The target was a heavy-metal-associated domain-containing protein from Pseudoflavonifractor.

Target sequence: MDSQHAYFSIANLNGTRGAAQIMQQLNTTPGVLSVQVSIRRQQVAVQYDASGIQQPQIRQKLSDMGYQSSTALSF

Starting minibinder sequence: MTEVEKKIEITVSKMIGTLKTMADAALYAVDKAIERAKEEGEEDFAKVLEEVIEEENIEGGFREGMMQLINLYISQEKRLKELIKEHNQ

Folding the sequences together gives this model.
Amino acid sequence: MDSQHAYFSIANLNGTRGAAQIMQQLNTTPGVLSVQVSIRRQQVAVQYDASGIQQPQIRQKLSDMGYQSSTALSF
Amino acid sequence: MTEVEKKIEITVSKMIGTLKTMADAALYAVDKAIERAKEEGEEDFAKVLEEVIEEENIEGGFREGMMQLINLYISQEKRLKELIKEHNQ
Repeated sequence: MDSQHAYFSIANLNGTRGAAQIMQQLNTTPGVLSVQVSIRRQQVAVQYDASGIQQPQIRQKLSDMGYQSSTALSF
Repeated sequence: MTEVEKKIEITVSKMIGTLKTMADAALYAVDKAIERAKEEGEEDFAKVLEEVIEEENIEGGFREGMMQLINLYISQEKRLKELIKEHNQ
């Protein structure tokens, strides 16, 4: 297991509904180990197994949900 | 570490992340209520809410309660691993 962290700033996060959607979709994605969403900061933190998934796939999942994201330095 | 134990650890990590997200969402709801009161001209009411939140240490209370729940989740994870080990003996 190659645990890594990725942090994303999310444009237009839609309140609690958007947070719940992101939590459900990412937590059920193979290779994702944990997810935390901050509505107040418009940010998503993802812990993942780099041998099973990479940051581009995580960003694609966010894009599929309709979110524009950018890499953040911290959560 | 067995595959079952690994899945338990991942599940607990996801539970902790969800708990932290829910706490943030609750504080966001409070922020929105105050913002809405100010937008509607209820500035005195908004100030009272802000003073109560600070005076009662609402954010600190949420943080402490969240940490207690996280510690419970970790304790239960340890207990589940022990029960699995005992069952397999």

All structures and outcomes described here were computed, and none was measured experimentally.

The first design carried K20L, in helix 1 of the binder, and predicted affinity decreased. Leucine lay against target Gln36 as lysine had, so the longer, charged side chain may better suit this polar neighbor. The starting sequence was kept.

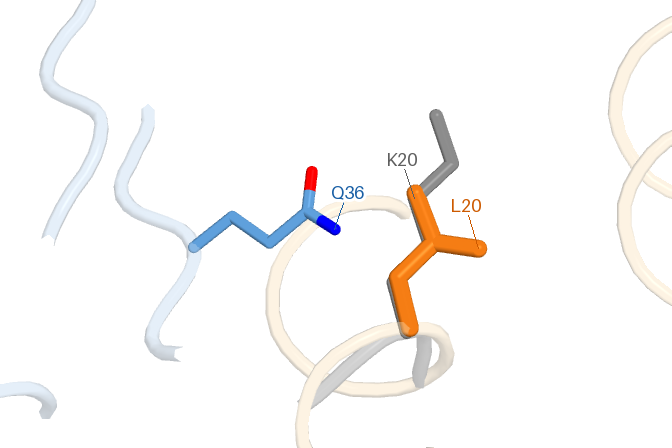
K20L beside target Gln36, with the old side chain in gray, the new one in orange and target residues in blue. Each close-up shows one of several predicted models, with close polar atoms joined by dashes; the text follows the consensus of the predictions, so the two can differ.

A25L, also in helix 1, was computed to be favorable and was carried forward. Alanine had only grazed target Thr16 and Ile39, whereas leucine packed against both and reached Ala19. The binder repositioned, forming a backbone hydrogen bond from its Gly60 to target Thr16, a salt bridge from Glu64 to target Arg17 and a contact from Gln68 to target Ala20. These plausibly outweighed the contacts that binder Asp24 and Leu27 lost with target Arg40.

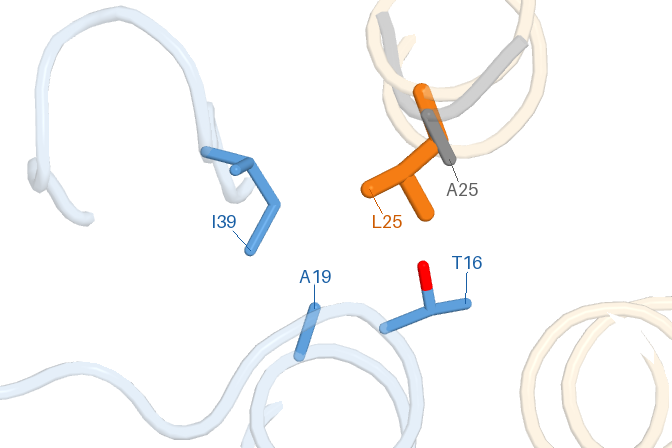
A25L with target Thr16, Ala19 and Ile39.

D24S gave a large predicted loss against the best design so far. In helix 1, Asp24 had hydrogen-bonded to target Ser38 and the backbone of Ile39. With serine, which is shorter and uncharged, the complex could not be modelled reliably.

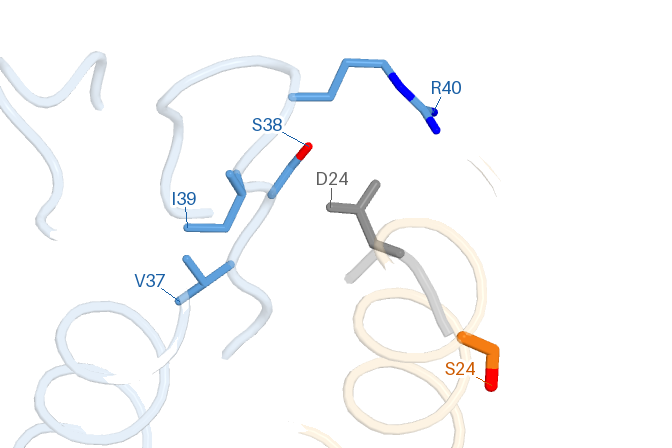
D24S laid onto the earlier pose, with target Val37, Ser38, Ile39 and Arg40.

G60Y, in helix 2, was predicted to be very harmful. Glycine had formed backbone hydrogen bonds with target Thr16 and Arg17, but tyrosine made no lasting contact, and binder Glu64, Gln68 and Leu69 lost interactions too. A bulky ring probably prevented the close approach of the backbones.

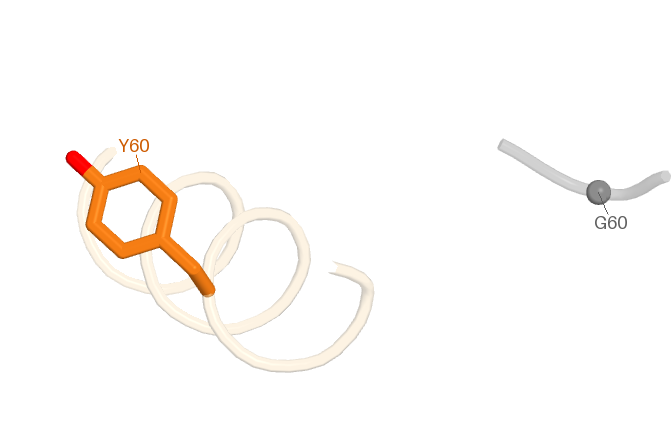
G60Y, with the old binder laid onto the new pose and no target residue near enough to draw.

With L25G and L72S together, predicted affinity decreased sharply. Glycine only skimmed the surface that Leu25 had covered, and serine in helix 3 gave up the packing of Leu72 against target Met23 and Gln24. The binder moved, losing the contacts gained with A25L. Both substitutions removed nonpolar bulk, and their effects could not be separated.

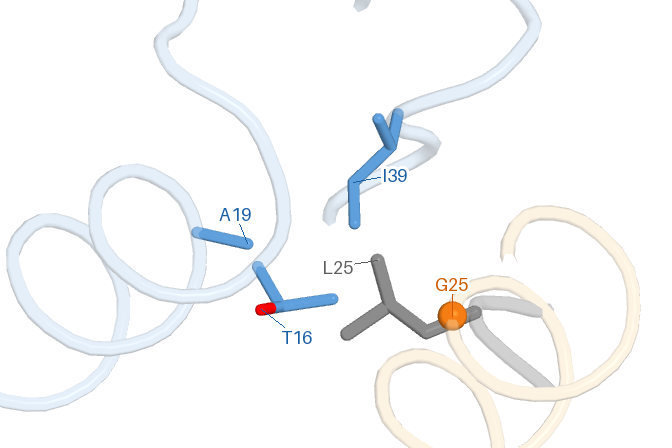
L25G with target Thr16, Ala19 and Ile39.

The pair L25A and R36Q was computed to be strongly unfavorable. Alanine again scarcely reached target Thr16 and Ile39, and binder Gln68 and Leu69 left target Ala20. Binder position 36, in helix 1, had no consistent target contact with either residue. The lost leucine packing may have contributed, but R36Q could not be excluded as a cause.

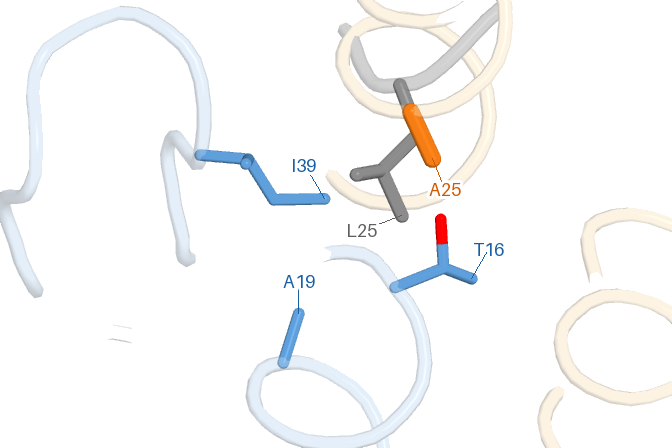
L25A with target Thr16, Ala19 and Ile39.

I58E, in helix 2, produced a large predicted loss. Neither residue engaged the target, yet the Gly60 bond to target Thr16 and the Glu64 salt bridge disappeared, and binder Arg63 came near the like-charged target Arg40. Replacing a hydrophobic residue with a charged one may have disturbed the binder's own packing.

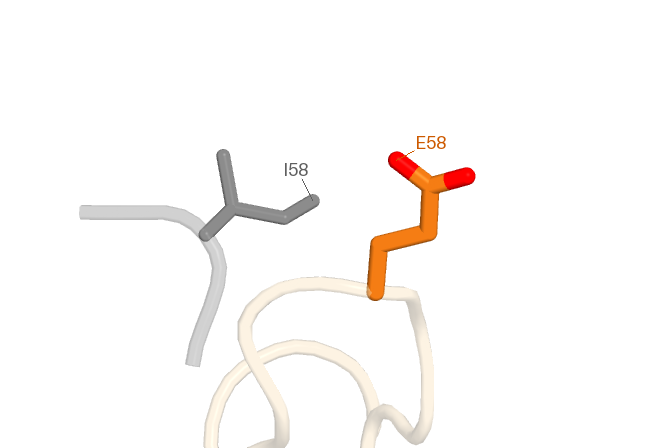
I58E, with the old binder laid onto the new pose and no target residue near enough to draw.

A29V and E50A together were predicted to be helpful, and this became the best design so far. Neither position, in helices 1 and 2 respectively, contacted the target before or after, but binder Asp24 and Leu27 recovered their interactions with target Arg40. An indirect effect on how the helices sat was plausible, although neither substitution was tested alone.

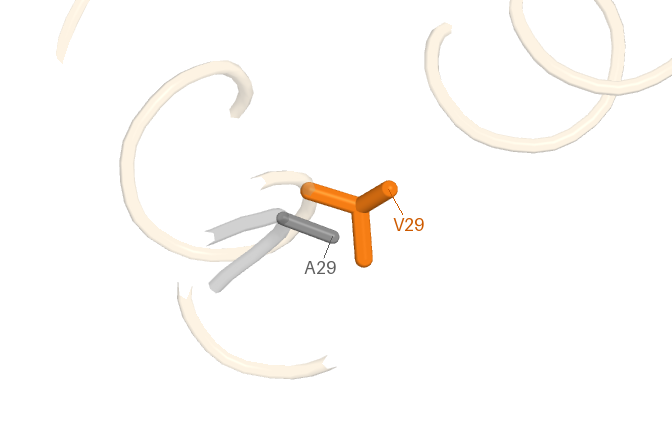
A29V, with no target residue near enough to draw.

On this new background, L25A alone increased predicted affinity and was retained. Leucine had by then been contacting only target Thr16 and Ile39, which alanine merely brushed, so the contacts did not explain the gain. The preferred size at position 25 apparently depended on the rest of the binder.

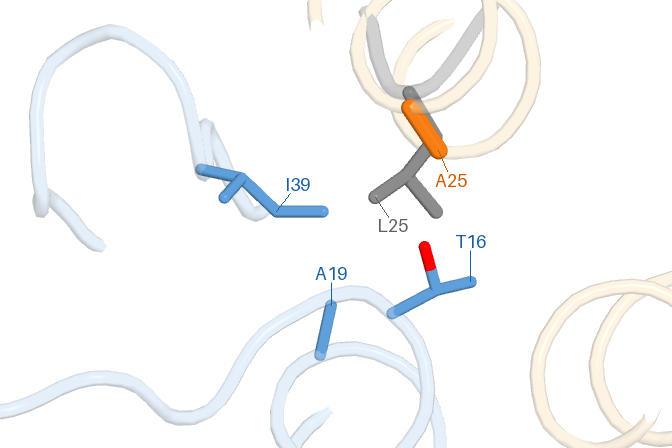
L25A with target Thr16, Ala19 and Ile39.

Y28L, in helix 1, was predicted to be harmless but offered no advantage, and it was not kept. Leucine rested against target Ile39 and Arg40 as tyrosine had, suggesting that nonpolar bulk sufficed without the ring or hydroxyl.

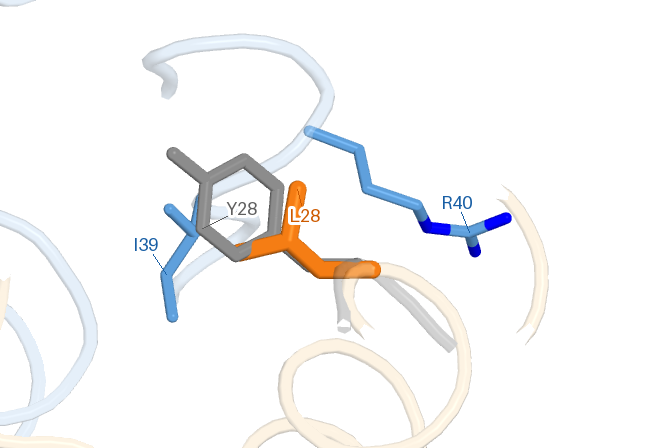
Y28L with target Ile39 and Arg40.

T18L left predicted affinity essentially unchanged and was set aside. This helix 1 threonine had lightly touched target Met23 and Val35, and leucine made fuller contact with Met23. Binder Lys14 gained packing against target Asn27 but lost its hydrogen bond to the Val32 backbone, a possibly even trade.

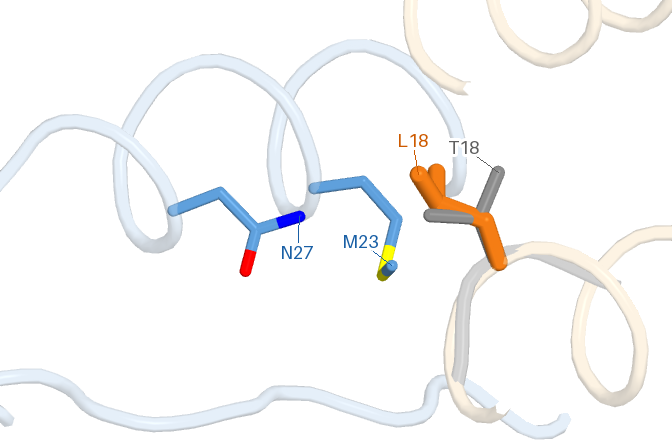
T18L with target Met23 and Asn27.

D24M was computed to be neutral and was not adopted. The aspartate's hydrogen bonds to target Ser38, Ile39 and Arg40 were lost, as was the salt bridge from binder Asp31 to Arg40. Methionine instead lay against target Ser38 and Phe75, and this nonpolar contact may have compensated.

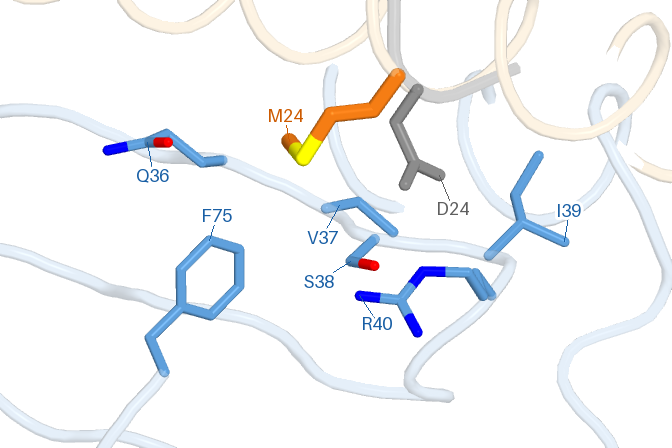
D24M with target Gln36 through Arg40 and Phe75.

D24S combined with A25V brought neither a predicted gain nor a loss, leaving the best design so far in place. Serine made only glancing contacts where aspartate had hydrogen-bonded, while valine packed more fully than alanine against target Thr16 and Ile39. Binder Asp31 and Phe62 also lost contacts. Either the valine or the changed background could explain why serine was now tolerated.

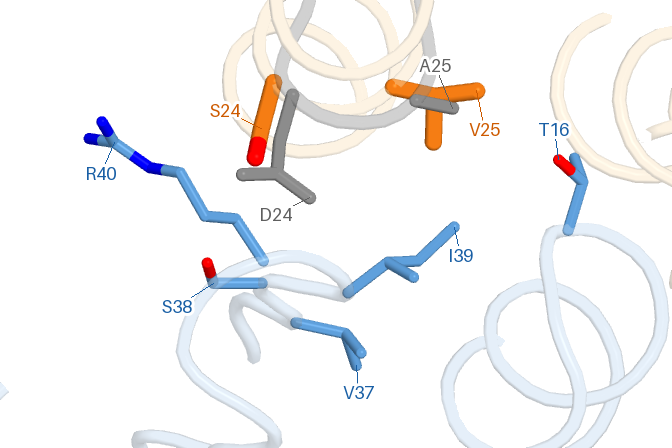
D24S and A25V with target Thr16 and Val37 through Arg40.

D31E with L72M was predicted to be harmless, and neither was carried forward. Glutamate preserved the helix 1 salt bridge with target Arg40, and methionine covered target Met23 and Gln24 as leucine had. Each kept the chemistry of its site, although binder Lys14 lost its bond to target Val32.

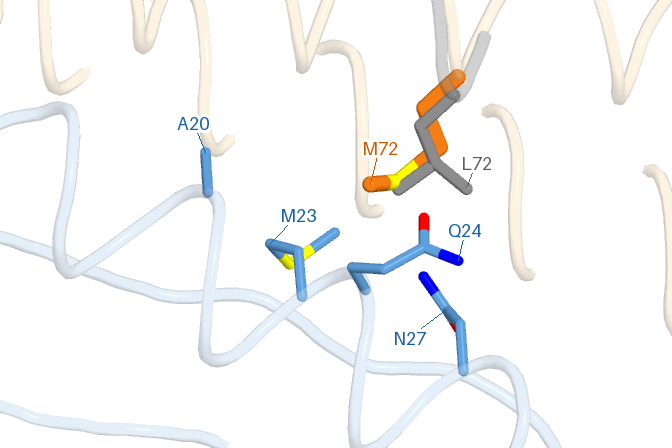
L72M with target Ala20, Met23, Gln24 and Asn27.

Predicted affinity held about level with L27W, which was dropped. This helix 1 leucine had been only marginally in contact with target Arg40, and the larger tryptophan found no stable partner. Binder Asp24 lost its bond to the Arg40 backbone at no evident cost.

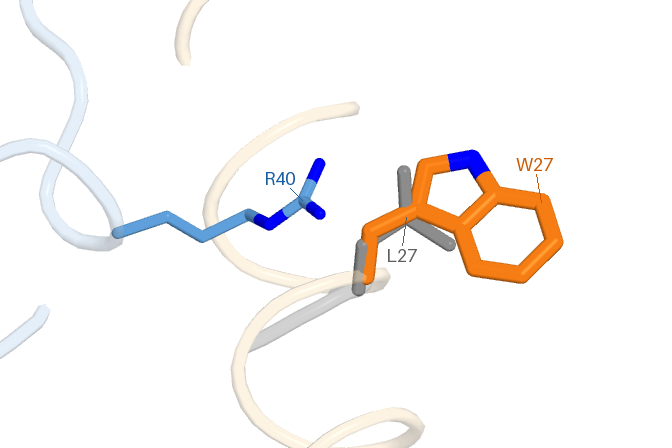
L27W with target Arg40.

G61A, in the loop between helices 2 and 3, was computed to be highly unfavorable. Glycine had lain lightly against target Thr16 and Arg17. Alanine pressed against Thr16, but the binder shifted, breaking the Gly60 backbone bonds and the Phe62 contact with Thr16. New contacts from binder Lys14, Tyr28 and Glu56 did not make up for this, suggesting that the turn needed the small size or backbone freedom of glycine.

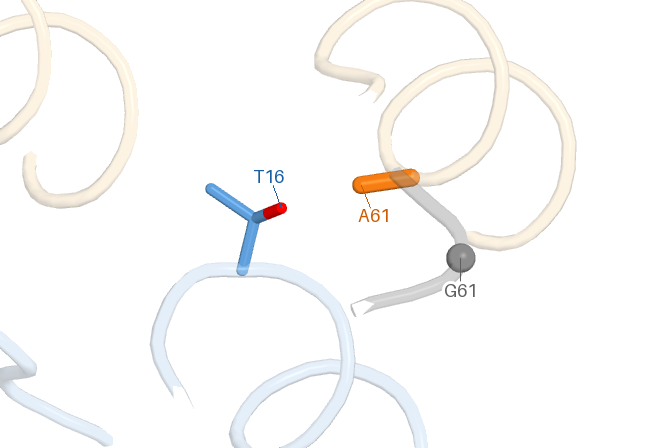
G61A with target Thr16, the old binder laid onto the new pose.

L69M, in helix 3, was a predicted tie and was not retained. Leucine had contacted target Ala20 and Met23, while the similarly hydrophobic methionine kept only Ala20, which appeared sufficient.

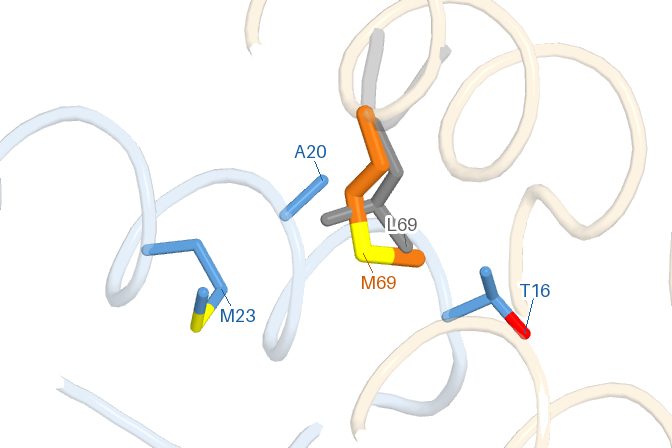
L69M with target Thr16, Ala20 and Met23.

T21H together with E64W caused a large predicted loss. In helix 1, Thr21 had nestled against target Met23 and Val37 and hydrogen-bonded to the Val37 backbone, while Glu64 in helix 3 had paired with target Arg17. The variant had no dependable modelled placement. Crowding by histidine, replacement of the acid by tryptophan, or both could have been responsible.

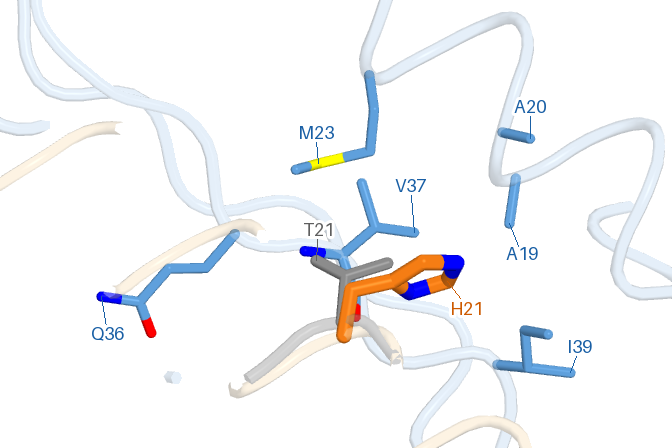
T21H with target Ala19, Ala20, Met23, Gln36, Val37 and Ile39.

E64D was computed to be neutral and was not adopted. The shorter aspartate maintained the salt bridge with target Arg17, suggesting that side-chain length mattered little while the charge remained.

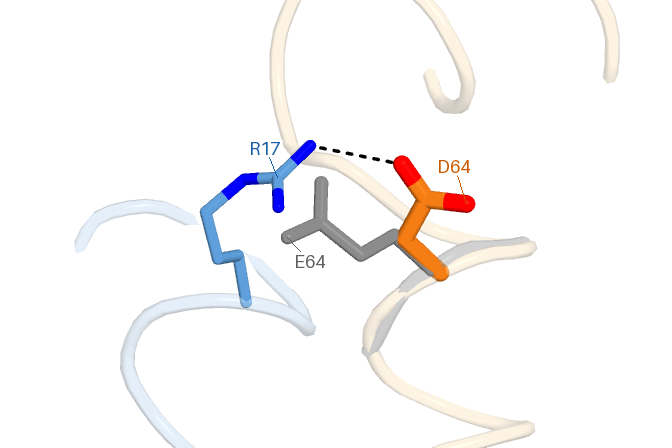
E64D with target Arg17.

The best design overall differed from the start only by A29V and E50A, position 25 having returned to alanine. It showed a large predicted gain over the start and a confidently modelled interface, although neither substituted residue contacted the target.

Final sequence: MTEVEKKIEITVSKMIGTLKTMADAALYVVDKAIERAKEEGEEDFAKVLAEVIEEENIEGGFREGMMQLINLYISQEKRLKELIKEHNQ

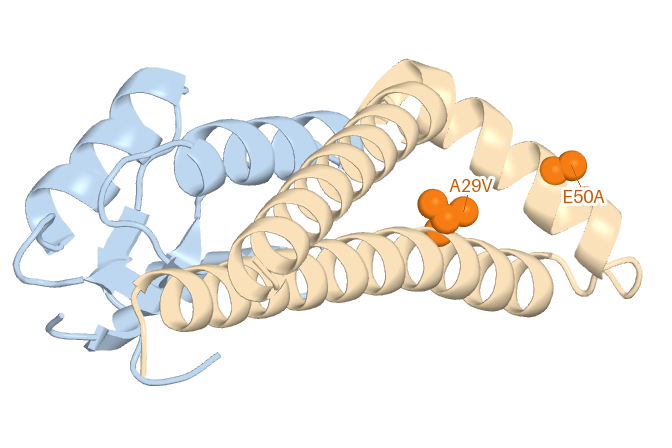
The final complex, with the target in pale blue, the binder in pale orange and side chains differing from the start as orange spheres.

For this target, the predictions favored a binder with helix 1 along the strand from target Leu33 to Ser38. There, binder Ile10 covered Leu33, Lys14 bonded to the backbone of Asn27 and Val32, Lys20 was preferred to leucine beside Gln36, and the small Thr21 bonded to Val37. Aspartate at position 24 supplied hydrogen bonds around target Ser38, though it was replaceable in the later background. Position 28 accepted tyrosine or leucine against target Ile39, and the best size at position 25 depended on context.

The predictions also favored glycines at binder positions 60 and 61, allowing backbone pairing with target Thr16 and Arg17, with Phe62 against Thr16. Either acid served at positions 31 and 64, opposite target Arg40 and Arg17, and leucine or methionine served at 69 and 72, over target Ala20, Met23 and Gln24. They argued against enlarging either glycine or placing a charge at position 58 and, less certainly because the substitutions were paired, against bulky rings at 21 and 64 or a small polar residue at 72.